# Designing an antibody against a DUF985 protein

The target is a DUF985 domain-containing protein from Ignavibacteriota: MKAEDWKKKLDLTPHPEGGYFKEVYRSNDFIKREGLPERYKSSRVFGTSIYFLLEGNQFSTFHKLESDETWHFYDGCSITIHMINQNGDYSFVRLGKSDDENEVLQFTIPRNTWFAAAPDNSESFSLVGCSVYPGFDFEDFKMGNQKELTEFFPQHQSLIKKFTKG

The starting antibody Fv, numbered sequentially along each chain: VH: QVQLQQSGPELVRPGVSVKISCKGSGYSFKGSLMHWVKQSHAKSLEWIGVFLVVHDIINYNQKFKGRATMTVDKSSSTAYMELARLTSEDSAIYYCARAKMTAIHSDAMDYWGQGTSVTVSS VL: DIVLTQSPASLAVSLGQRATISCRASESVRWMDYELLNWFQQKPGQPPKLLISAASKLASGVPARFIGSGSGTDFSLNIHPVEEDDTAMYFCQQSKRTPYTFGGGTKLEIK

Predicted structure:
């Protein structure tokens, strides 16, 4: 299947960070603010899940969540997640079919990690699932600004320029 | 079989630049990282930087930032490291070393080039 | 920068005995569940050769008599039994934080 076939089949729409998504699960139960770690400002649902698709010429812009997020590989070419932790340490993970390229089928990005992602083949696409616990809320989301991130992590200027919109 | 073939020895004057090549074969160049490492006469090893080929991501050791320039030619599976404004302190053996892109971010430098001797003499 | 201190700087070991080389990091080299500490062997006139990755994972083609262990900040390489061919320099190296760094090296001689 091509990227356009998946967009139609899954009813995907543009995402602010880049690419296309559809939320397919949001729990009906919530945790009151008092039962959550102090970093959360209000209640949260137990969890959320989305489909997320990047075309080969697109990337997920550097962003950060106050919650853990698990990515599951579904289809297309392998996708690389680039990470900068709160201490400024760089790491990466390659999602894809595991046998031939030392790729993993899923990976959980820890909270307070700046991360970006792009398909490994510019002429292809990557389709993944993303789940957040507790569930996604824009209060927990911060989009990376190129100037601010470069000032904060000057050692990662090349990476930041590549995966921010300026 | 993985092989990394580096360009030959360089004898240069202070103040000029040198550009070292490293041709990889026997593996997926795009699915790899290429490191550059300096080994001085005192046998100490210094990491210069790494090039993540798939997305053209470059990390330099700050000590070499502004003097070292790493590039790749994906069509020929060749990496280059250019070091500018050479002094006698830059006389060393320079290695390229690849690592595979794996689930582990910093997979080890498992294959090394034969090394390129650079001598800076006045 | 993460400083790696190796000890001893040199050692001489009888054929068939055990050699132990330690590497102490100035801060933890642990990333998630991985210890990002590697060991290299370097013989005269040759490039470094990977022996151990991720503190304890034996590299392809390396004999099982090379054993890496440790966690956090304290690591060791054990060679048992030591063979004539093991005369070399040995380096630890961390990949947790850029700039990646090497230990100062340990010279092993067979007496």
């Amino acid at each position: 299947m091509k990227a356009e076939d998946w967009k139609k089949k899954l009813d995907l729409t543009p995402h602010p960070e880049g690419g296309y998504f559809k939320e397919v699960y949001r729990s009906n139960d919530f945790i009151k603010r008092e039962g959550l770690p102090e970093r959360y400002k209000s209640s949260r649902v137990f969890g959320t899940s989305i489909y997320f698709l990047l075309e080969g010429n697109q990337f997920s812009t550097f962003h950060k969540l106050e919650s853990d997020e698990t990515w599951h590989f579904y289809d297309g070419c392998s996708i690389t997640i680039h990470m900068i932790n709160q201490n400024g340490d760089y790491s990466f993970v390659r999602l894809g079919k595991s046998d031939d390229e030392n790729e993993v089928l899923q990976f959980t990005i820890p909270r307070n990690t700046w991360f970006a992602a792009a398909p490994d083949n510019s002429e292809s696409f990557s389709l993944v699932g993303c789940s957040v616990y507790p569930g996604f809320d824009f209060e927990d989301f911060k989009m990376g600004n190129q100037k601010e991130l470069t000032e904060f992590f000057p050692q990662h200027q090349s990476l930041i320029k590549k995966f921010t919109k300026g | 079989q993985v092989q990394l073939q580096q360009s030959g020895p360089e004898l240069v004057r202070p103040g000029v630049s040198v550009k070292i090549s490293c041709k990889g074969s026997g593996y997926s160049f795009k699915g790899s990282l290429m490191h550059w490492v300096k080994q001085s006469h005192a046998k100490s090893l210094e990491w210069i930087g790494v090039f993540l080929v798939v997305h053209d991501i470059i990390n330099y050791n700050q000590k070499f930032k502004g003097r070292a320039t790493m590039t790749v030619d994906k069509s020929s599976s060749t990496a280059y490291m250019e070091l500018a404004r050479l002094t006698s302190e830059d006389s060393a053996i320079y290695y390229c070393a690849r690592a595979k892109m794996t689930a582990i971010h910093s997979d080890a430098m498992d294959y090394w080039g034969q090394g390129t001797s650079v001598t800076v003499s006045s | 920068d993460i400083v790696l201190t190796q000890s001893p700087a040199s050692l001489a070991v009888s054929l068939g005995q055990r050699a132990t080389i330690s590497c102490r990091a100035s801060e933890s080299v642990r990333w998630m569940d991985y210890e990002l500490l590697n060991w290299f062997q370097q013989k005269p006139g040759q490039p470094p050769k990977l022996l151990i990755s991720a503190a304890s994972k034996l590299a392809s083609g390396v004999p099982a008599r090379f054993i890496g262990s440790g966690s956090g900040t304290d690591f060791s390489l054990n060679i048992h039994p030591v063979e004539e061919d093991d005369t070399a320099m040995y380096f630890c190296q961390q990949s947790k934080r850029t700039p990646y760094t090497f230990g100062g090296g340990t010279k092993l001689e067979i007496k």

All structures and binding effects here are predicted by computer, not measured in a laboratory.

## Mutant 1

Heavy-chain Lys30 has no steady target contact, while heavy-chain His105 rests against target Ser91. Would arginine in place of Lys30 and serine in place of His105 tighten or loosen the grip?

Neither, the prediction suggests, so the parent sequence stays. Arg30 finds no steady partner. Ser105 lies against target Ser91 and Phe92 and hydrogen-bonds to the Phe92 backbone, perhaps making up for the lost ring.

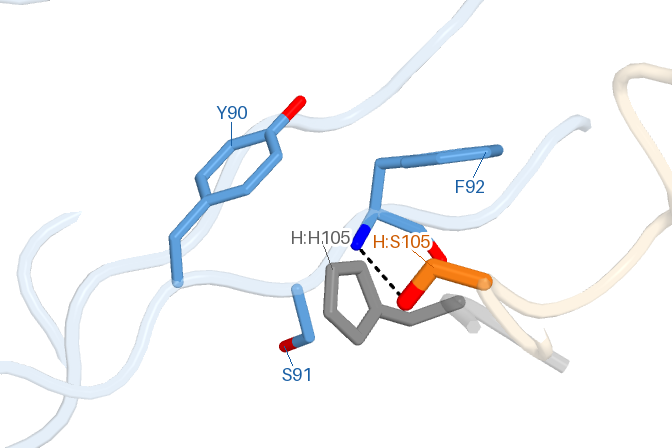
Serine in place of heavy-chain His105 near target Tyr90, Ser91 and Phe92, with the old side chain gray, the new one orange and the target blue. In every panel, a dashed line is a polar contact in that particular model; the text goes by what most predictions agree on, which may be fewer bonds.

## Mutant 2

Heavy-chain Ile57 sits against target Leu159 and Lys162, and heavy-chain Lys100 holds nothing steadily. Should I worry about methionine in place of Ile57 and arginine in place of Lys100?

Yes, binding is predicted to worsen sharply, and the pair is dropped. The antibody's placement becomes too uncertain to read new contacts. Flexible methionine may fit the target's helix less well than branched isoleucine, but either mutation could be responsible.

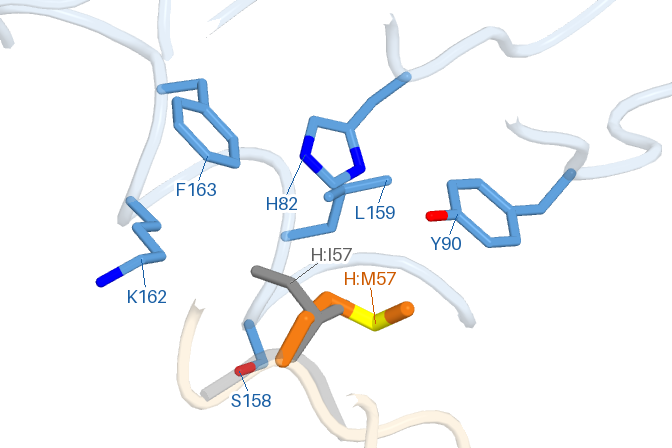
Methionine in place of heavy-chain Ile57, near target His82, Leu159, Lys162 and Phe163.

## Mutant 3

Neither heavy-chain Ser28 nor Lys30 touches the target consistently. Are aspartate in place of Ser28 and arginine in place of Lys30 positive, negative or null for affinity?

Positive, by prediction, and this becomes the parent sequence. Neither new residue makes a steady contact, and light-chain Lys96 stops packing against target Asp89, so the contacts do not explain the gain.

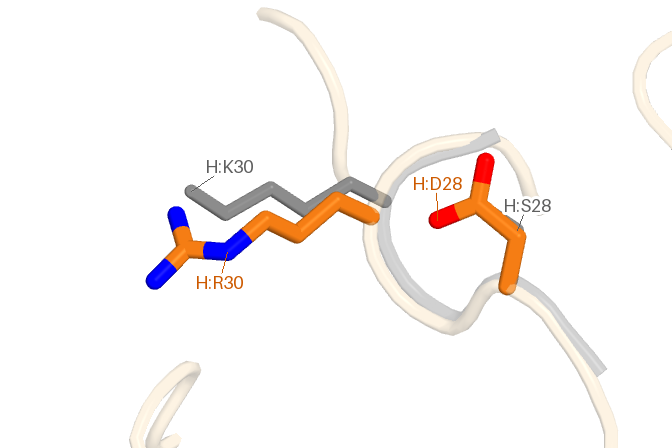
Aspartate in place of heavy-chain Ser28 and arginine in place of Lys30, with no target residue close enough to draw.

## Mutant 4

Heavy-chain Gly31 grazes target Arg94, and heavy-chain Lys100 now forms a salt bridge with target Glu101. Which way does affinity move with leucine in place of Gly31 and proline in place of Lys100?

Upward, as modelled, and both are carried forward. Leu31 only brushes target Arg94 and Asp120, and Pro100 gives up the bridge. However, heavy-chain Arg30 and His55 gain hydrogen bonds to target Asp120, and heavy-chain Ile57 shifts from target Lys162 to His82. Losing a flexible glycine and gaining a rigid proline may steady the loops.

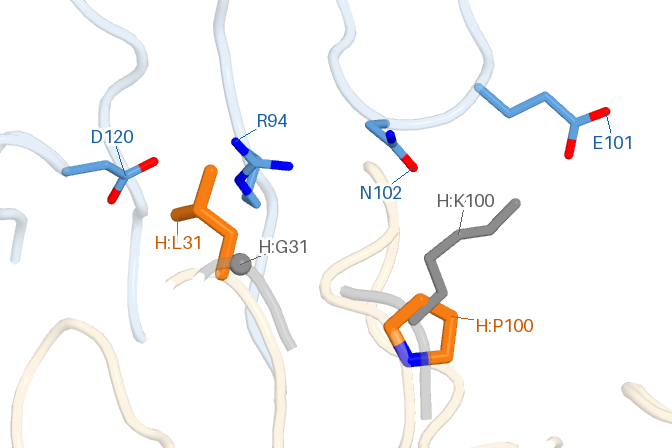
Leucine in place of heavy-chain Gly31 and proline in place of Lys100, with target Arg94, Glu101, Asn102 and Asp120.

## Mutant 5

Heavy-chain Leu31 skims target Arg94 and Asp120, while light-chain Arg97 packs against target Asp89 in a salt bridge. Would asparagine in place of Leu31 and serine in place of Arg97 strengthen or weaken the hold?

Weaken it, according to the prediction, so neither is kept. Asn31 hydrogen-bonds to target Arg94 and Ser97 to target Asp89, but heavy-chain Arg30 loses its bond to target Asp120. A small neutral hydroxyl is probably a poor substitute for a positive charge beside Asp89.

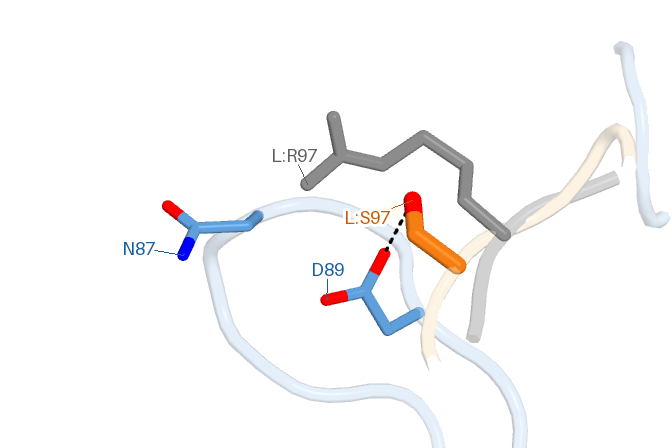
Serine in place of light-chain Arg97, near target Asn87 and Asp89.

## Mutant 6

Heavy-chain Ala103 makes backbone hydrogen bonds with target Arg94, Glu101 and Asn102, and packs against Asn102 and Glu103. Is there cause for concern in tryptophan in place of Ala103, with tyrosine in place of the lightly touching heavy-chain Leu31?

Yes, predicted binding falls, and the parent sequence stands. Trp103 keeps the backbone bonds and lies against target Glu101, Glu103 and Val104. Tyr31 packs against target Arg94 and Asp120 and bonds to the Asp120 backbone, while heavy-chain Arg30 loses that bond. The large rings may displace useful contacts as they make their own.

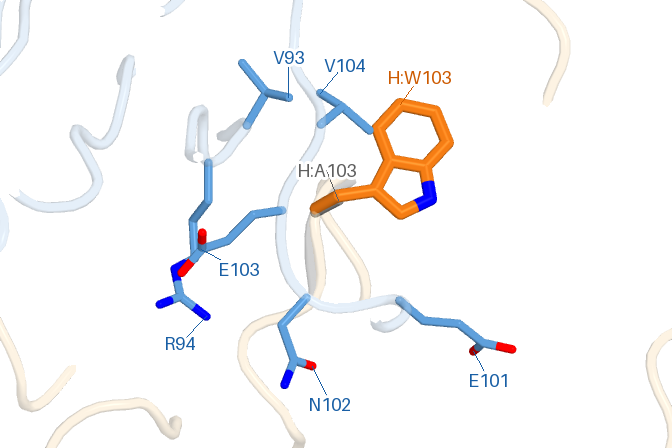
Tryptophan in place of heavy-chain Ala103, near target Arg94, Glu101, Asn102, Glu103 and Val104.

## Mutant 7

Heavy-chain Leu33 leans on target Phe92, and the backbone of heavy-chain Ile58 bonds to target Ser158. How would you rate aspartate in place of both Leu33 and Ile58?

Negative for predicted affinity, so both are discarded. Asp58 adds a hydrogen bond to target Ser158, but Asp33 hardly reaches target Phe92, and heavy-chain Arg30 and His55 lose their bonds to target Asp120. A carboxylate probably suits the greasy Phe92 ring less well than leucine does.

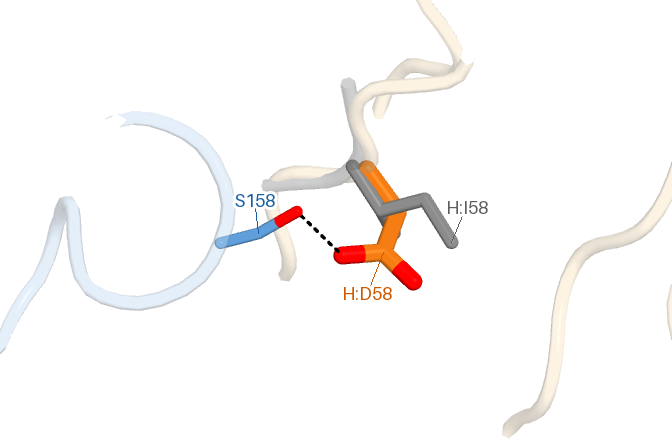
Aspartate in place of heavy-chain Ile58, beside target Ser158.

## Mutant 8

Heavy-chain Val54 sits against target Asp120, and heavy-chain Ile58 holds target Ser158 through its backbone. Where does affinity go with tyrosine in place of Val54 and leucine in place of Ile58?

Steeply downward in the prediction, leaving the parent sequence unchanged. The antibody shifts, neither new residue keeps a steady contact, and heavy-chain Leu33 and His55 leave target Phe92 and Ala118, respectively. Tyrosine may be too large for valine's space, though its effect is not isolated.

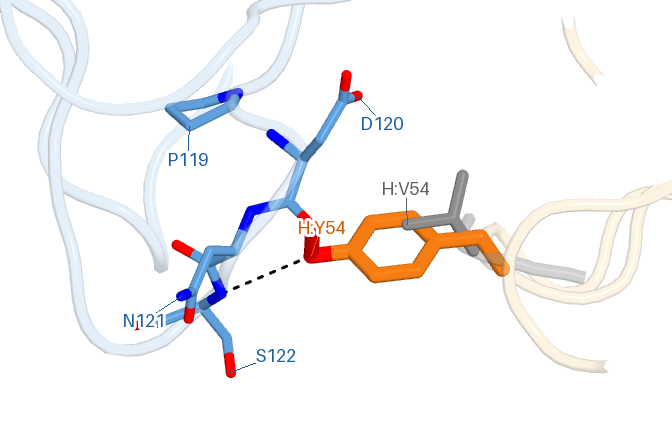
Tyrosine in place of heavy-chain Val54, near target Pro119, Asp120, Asn121 and Ser122.

## Mutant 9

Heavy-chain Thr102 brushes target Phe92, Arg94, Glu101 and Asn102, while heavy-chain Ile104 rests on target Val93. Would glutamine in place of Thr102 and proline in place of Ile104 tighten or loosen the grip?

They are expected to loosen it, and are set aside. Gln102 packs against target Asn102, but Pro104 only grazes target Val93 and Val104. Between them, heavy-chain Ala103 loses its backbone bonds to target Arg94 and Glu101. Proline restricts the backbone and lacks an amide hydrogen, so it may disturb this pairing.

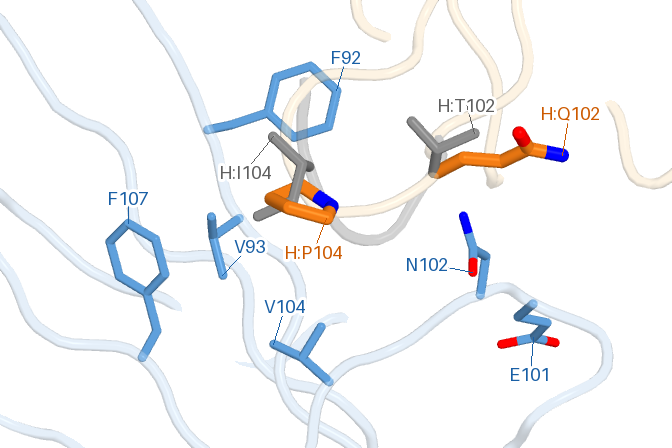
Glutamine in place of heavy-chain Thr102 and proline in place of Ile104, near target Phe92, Val93, Glu101, Asn102 and Val104.

## Mutant 10

Heavy-chain Leu33 meets target Phe92, and light-chain Thr98 lightly touches target Gln155 and His156. Should phenylalanine in place of Leu33 and glutamate in place of Thr98 worry me?

Yes, computed binding declines, so the parent sequence remains. Phe33 still packs against target Phe92, Glu98 skims only target His156, and heavy-chain Ile57 leaves target His82. These small differences offer no clear explanation.

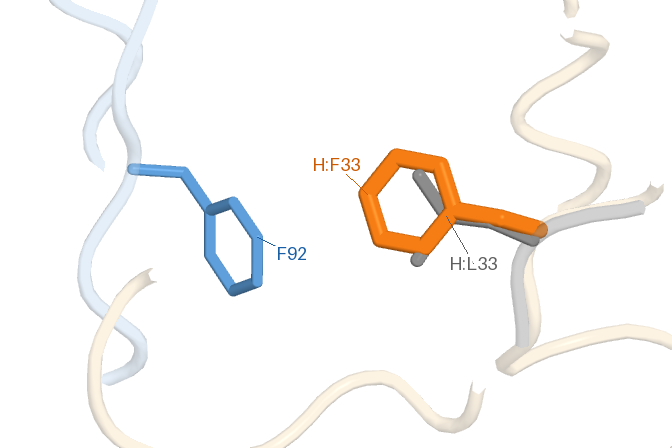
Phenylalanine in place of heavy-chain Leu33, beside target Phe92.

## Mutant 11

Heavy-chain His55 nestles against target Ala118 and Phe163 and hydrogen-bonds to Asp120, which heavy-chain Leu31 grazes along with Arg94. Are threonine in place of His55 and phenylalanine in place of Leu31 positive, negative or null?

Strongly negative for modelled affinity, and neither is retained. Phe31 packs against target Arg94 and Asp120, but Thr55 makes only a backbone bond to target Lys162. Heavy-chain Ile58 and Asn59 also lose bonds to target Ser158 and Gln155. Threonine is probably too short to supply histidine's combination of packing and hydrogen bonding.

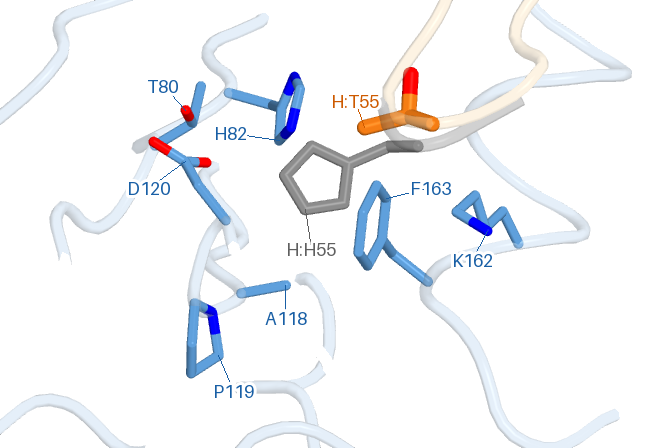
Threonine in place of heavy-chain His55, near target His82, Ala118, Asp120, Lys162 and Phe163.

## Mutant 12

Heavy-chain Leu33 lies on target Phe92, while heavy-chain Asp56 just reaches target Ser158. Which way does affinity move with phenylalanine in place of Leu33 and tyrosine in place of Asp56?

Far downward, as computed, so the pair is dropped. Both new residues touch the target much as the old ones did, leaving the fall unexplained. Mutant 10 shares Phe33 and suffers less, which hints that Asp56 matters, perhaps for its loop's shape.

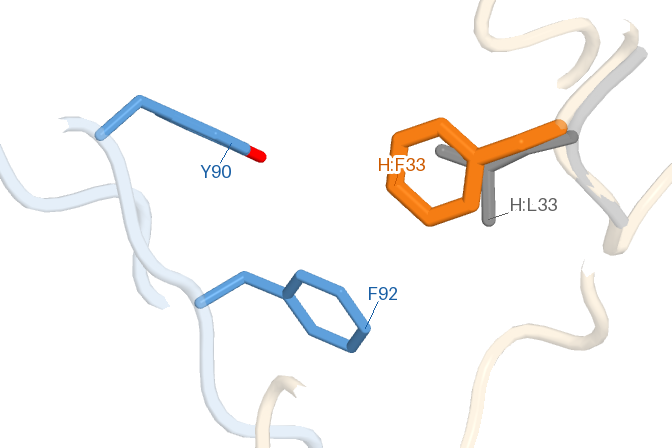
Phenylalanine in place of heavy-chain Leu33, near target Tyr90 and Phe92.

## Mutant 13

Heavy-chain Met101 packs against target Phe92 and Arg94 and bonds to Arg94 through its backbone, as heavy-chain Ile58 does to target Ser158. Would leucine in place of Met101 and asparagine in place of Ile58 strengthen or weaken the hold?

Neither, by prediction, and the parent sequence stays. Both keep those contacts, plausibly because leucine is similarly hydrophobic and position 58 binds through its backbone. Heavy-chain Ile57 again leaves target His82, so that contact seems dispensable.

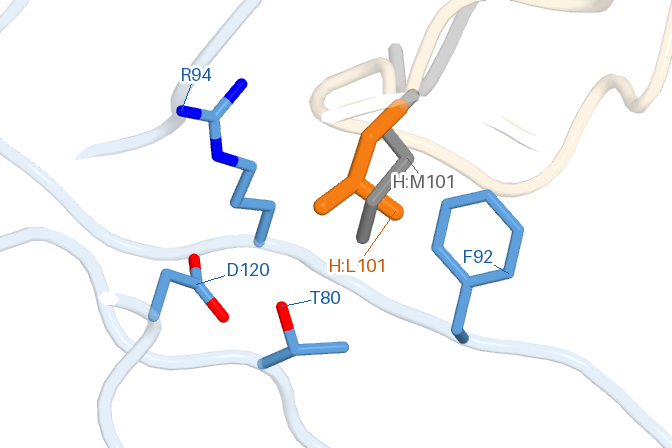
Leucine in place of heavy-chain Met101, near target Thr80, Phe92, Arg94 and Asp120.

## Mutant 14

Heavy-chain Ile104 rests on target Val93, while heavy-chain His105 now lies along target Tyr90, Ser91 and Phe92, pairing backbones with Phe92. Should I worry about tyrosine in place of Ile104 and serine in place of His105?

No, they are predicted to enhance binding, and both are kept. Tyr104 spans target Val93, Val104 and Phe107. Ser105 leaves target Tyr90 but keeps the pairing and adds a hydrogen bond to the Phe92 backbone. Since Ser105 brings no clear gain in mutant 1, tyrosine's wider coverage of a hydrophobic patch is the likelier cause, though it is never tested alone.

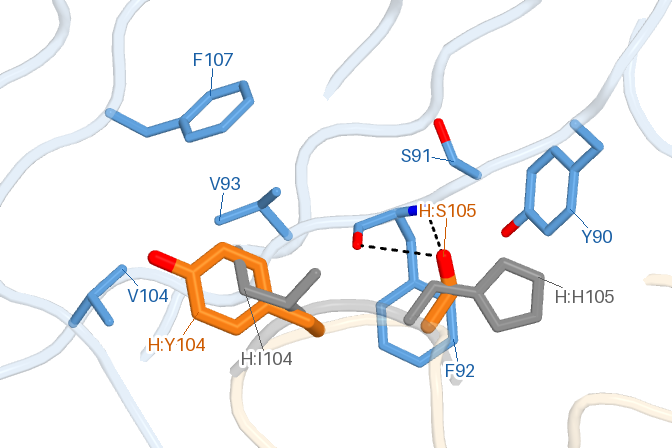
Tyrosine in place of heavy-chain Ile104 and serine in place of His105, near target Ser91, Phe92, Val93, Val104 and Phe107.

## Which design is best overall?

Mutant 14 has a confidently modelled interface and far better predicted binding than the start. It carries heavy-chain Asp28, Arg30, Leu31, Pro100, Tyr104 and Ser105: VH: QVQLQQSGPELVRPGVSVKISCKGSGYDFRLSLMHWVKQSHAKSLEWIGVFLVVHDIINYNQKFKGRATMTVDKSSSTAYMELARLTSEDSAIYYCARAPMTAYSSDAMDYWGQGTSVTVSS VL: DIVLTQSPASLAVSLGQRATISCRASESVRWMDYELLNWFQQKPGQPPKLLISAASKLASGVPARFIGSGSGTDFSLNIHPVEEDDTAMYFCQQSKRTPYTFGGGTKLEIK

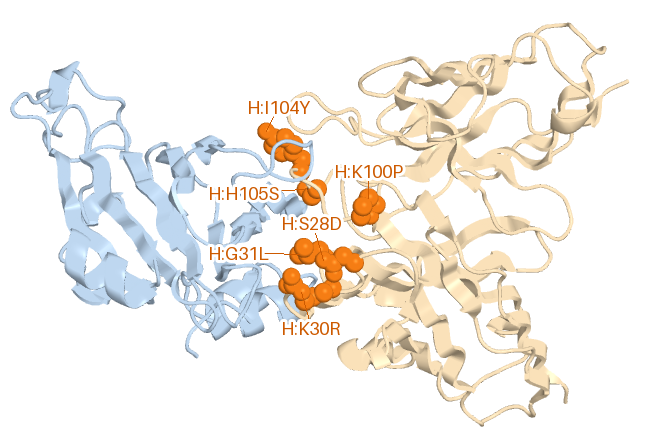
The final complex, with the target pale blue, the antibody pale orange and the side chains that differ from the start as orange spheres.

## What does this target want from a binder?

The predictions favor hydrophobic side chains around target Phe92, supplied by heavy-chain Leu33, Leu52 and methionine or leucine at 101. Along that strand and the neighboring loop, they favor backbone pairing through heavy-chain Ala103 and Ser105, with an aromatic at 104 covering target Val93, Val104 and Phe107.

Around target Asp120 and the nearby helix, they favor compact heavy-chain Val54, the hydrogen-bonding ring of His55, and unchanged Asp56 and Ile57. Target Asp89 appears to want positive charge, provided by light-chain Lys96 and Arg97.

Since mutations come in pairs, individual blame is uncertain. Still, the predictions discourage large rings at heavy-chain 31, 33, 54, 56 and 103, an acid at 33, and proline at 104. New contacts often fail to pay when established ones are lost.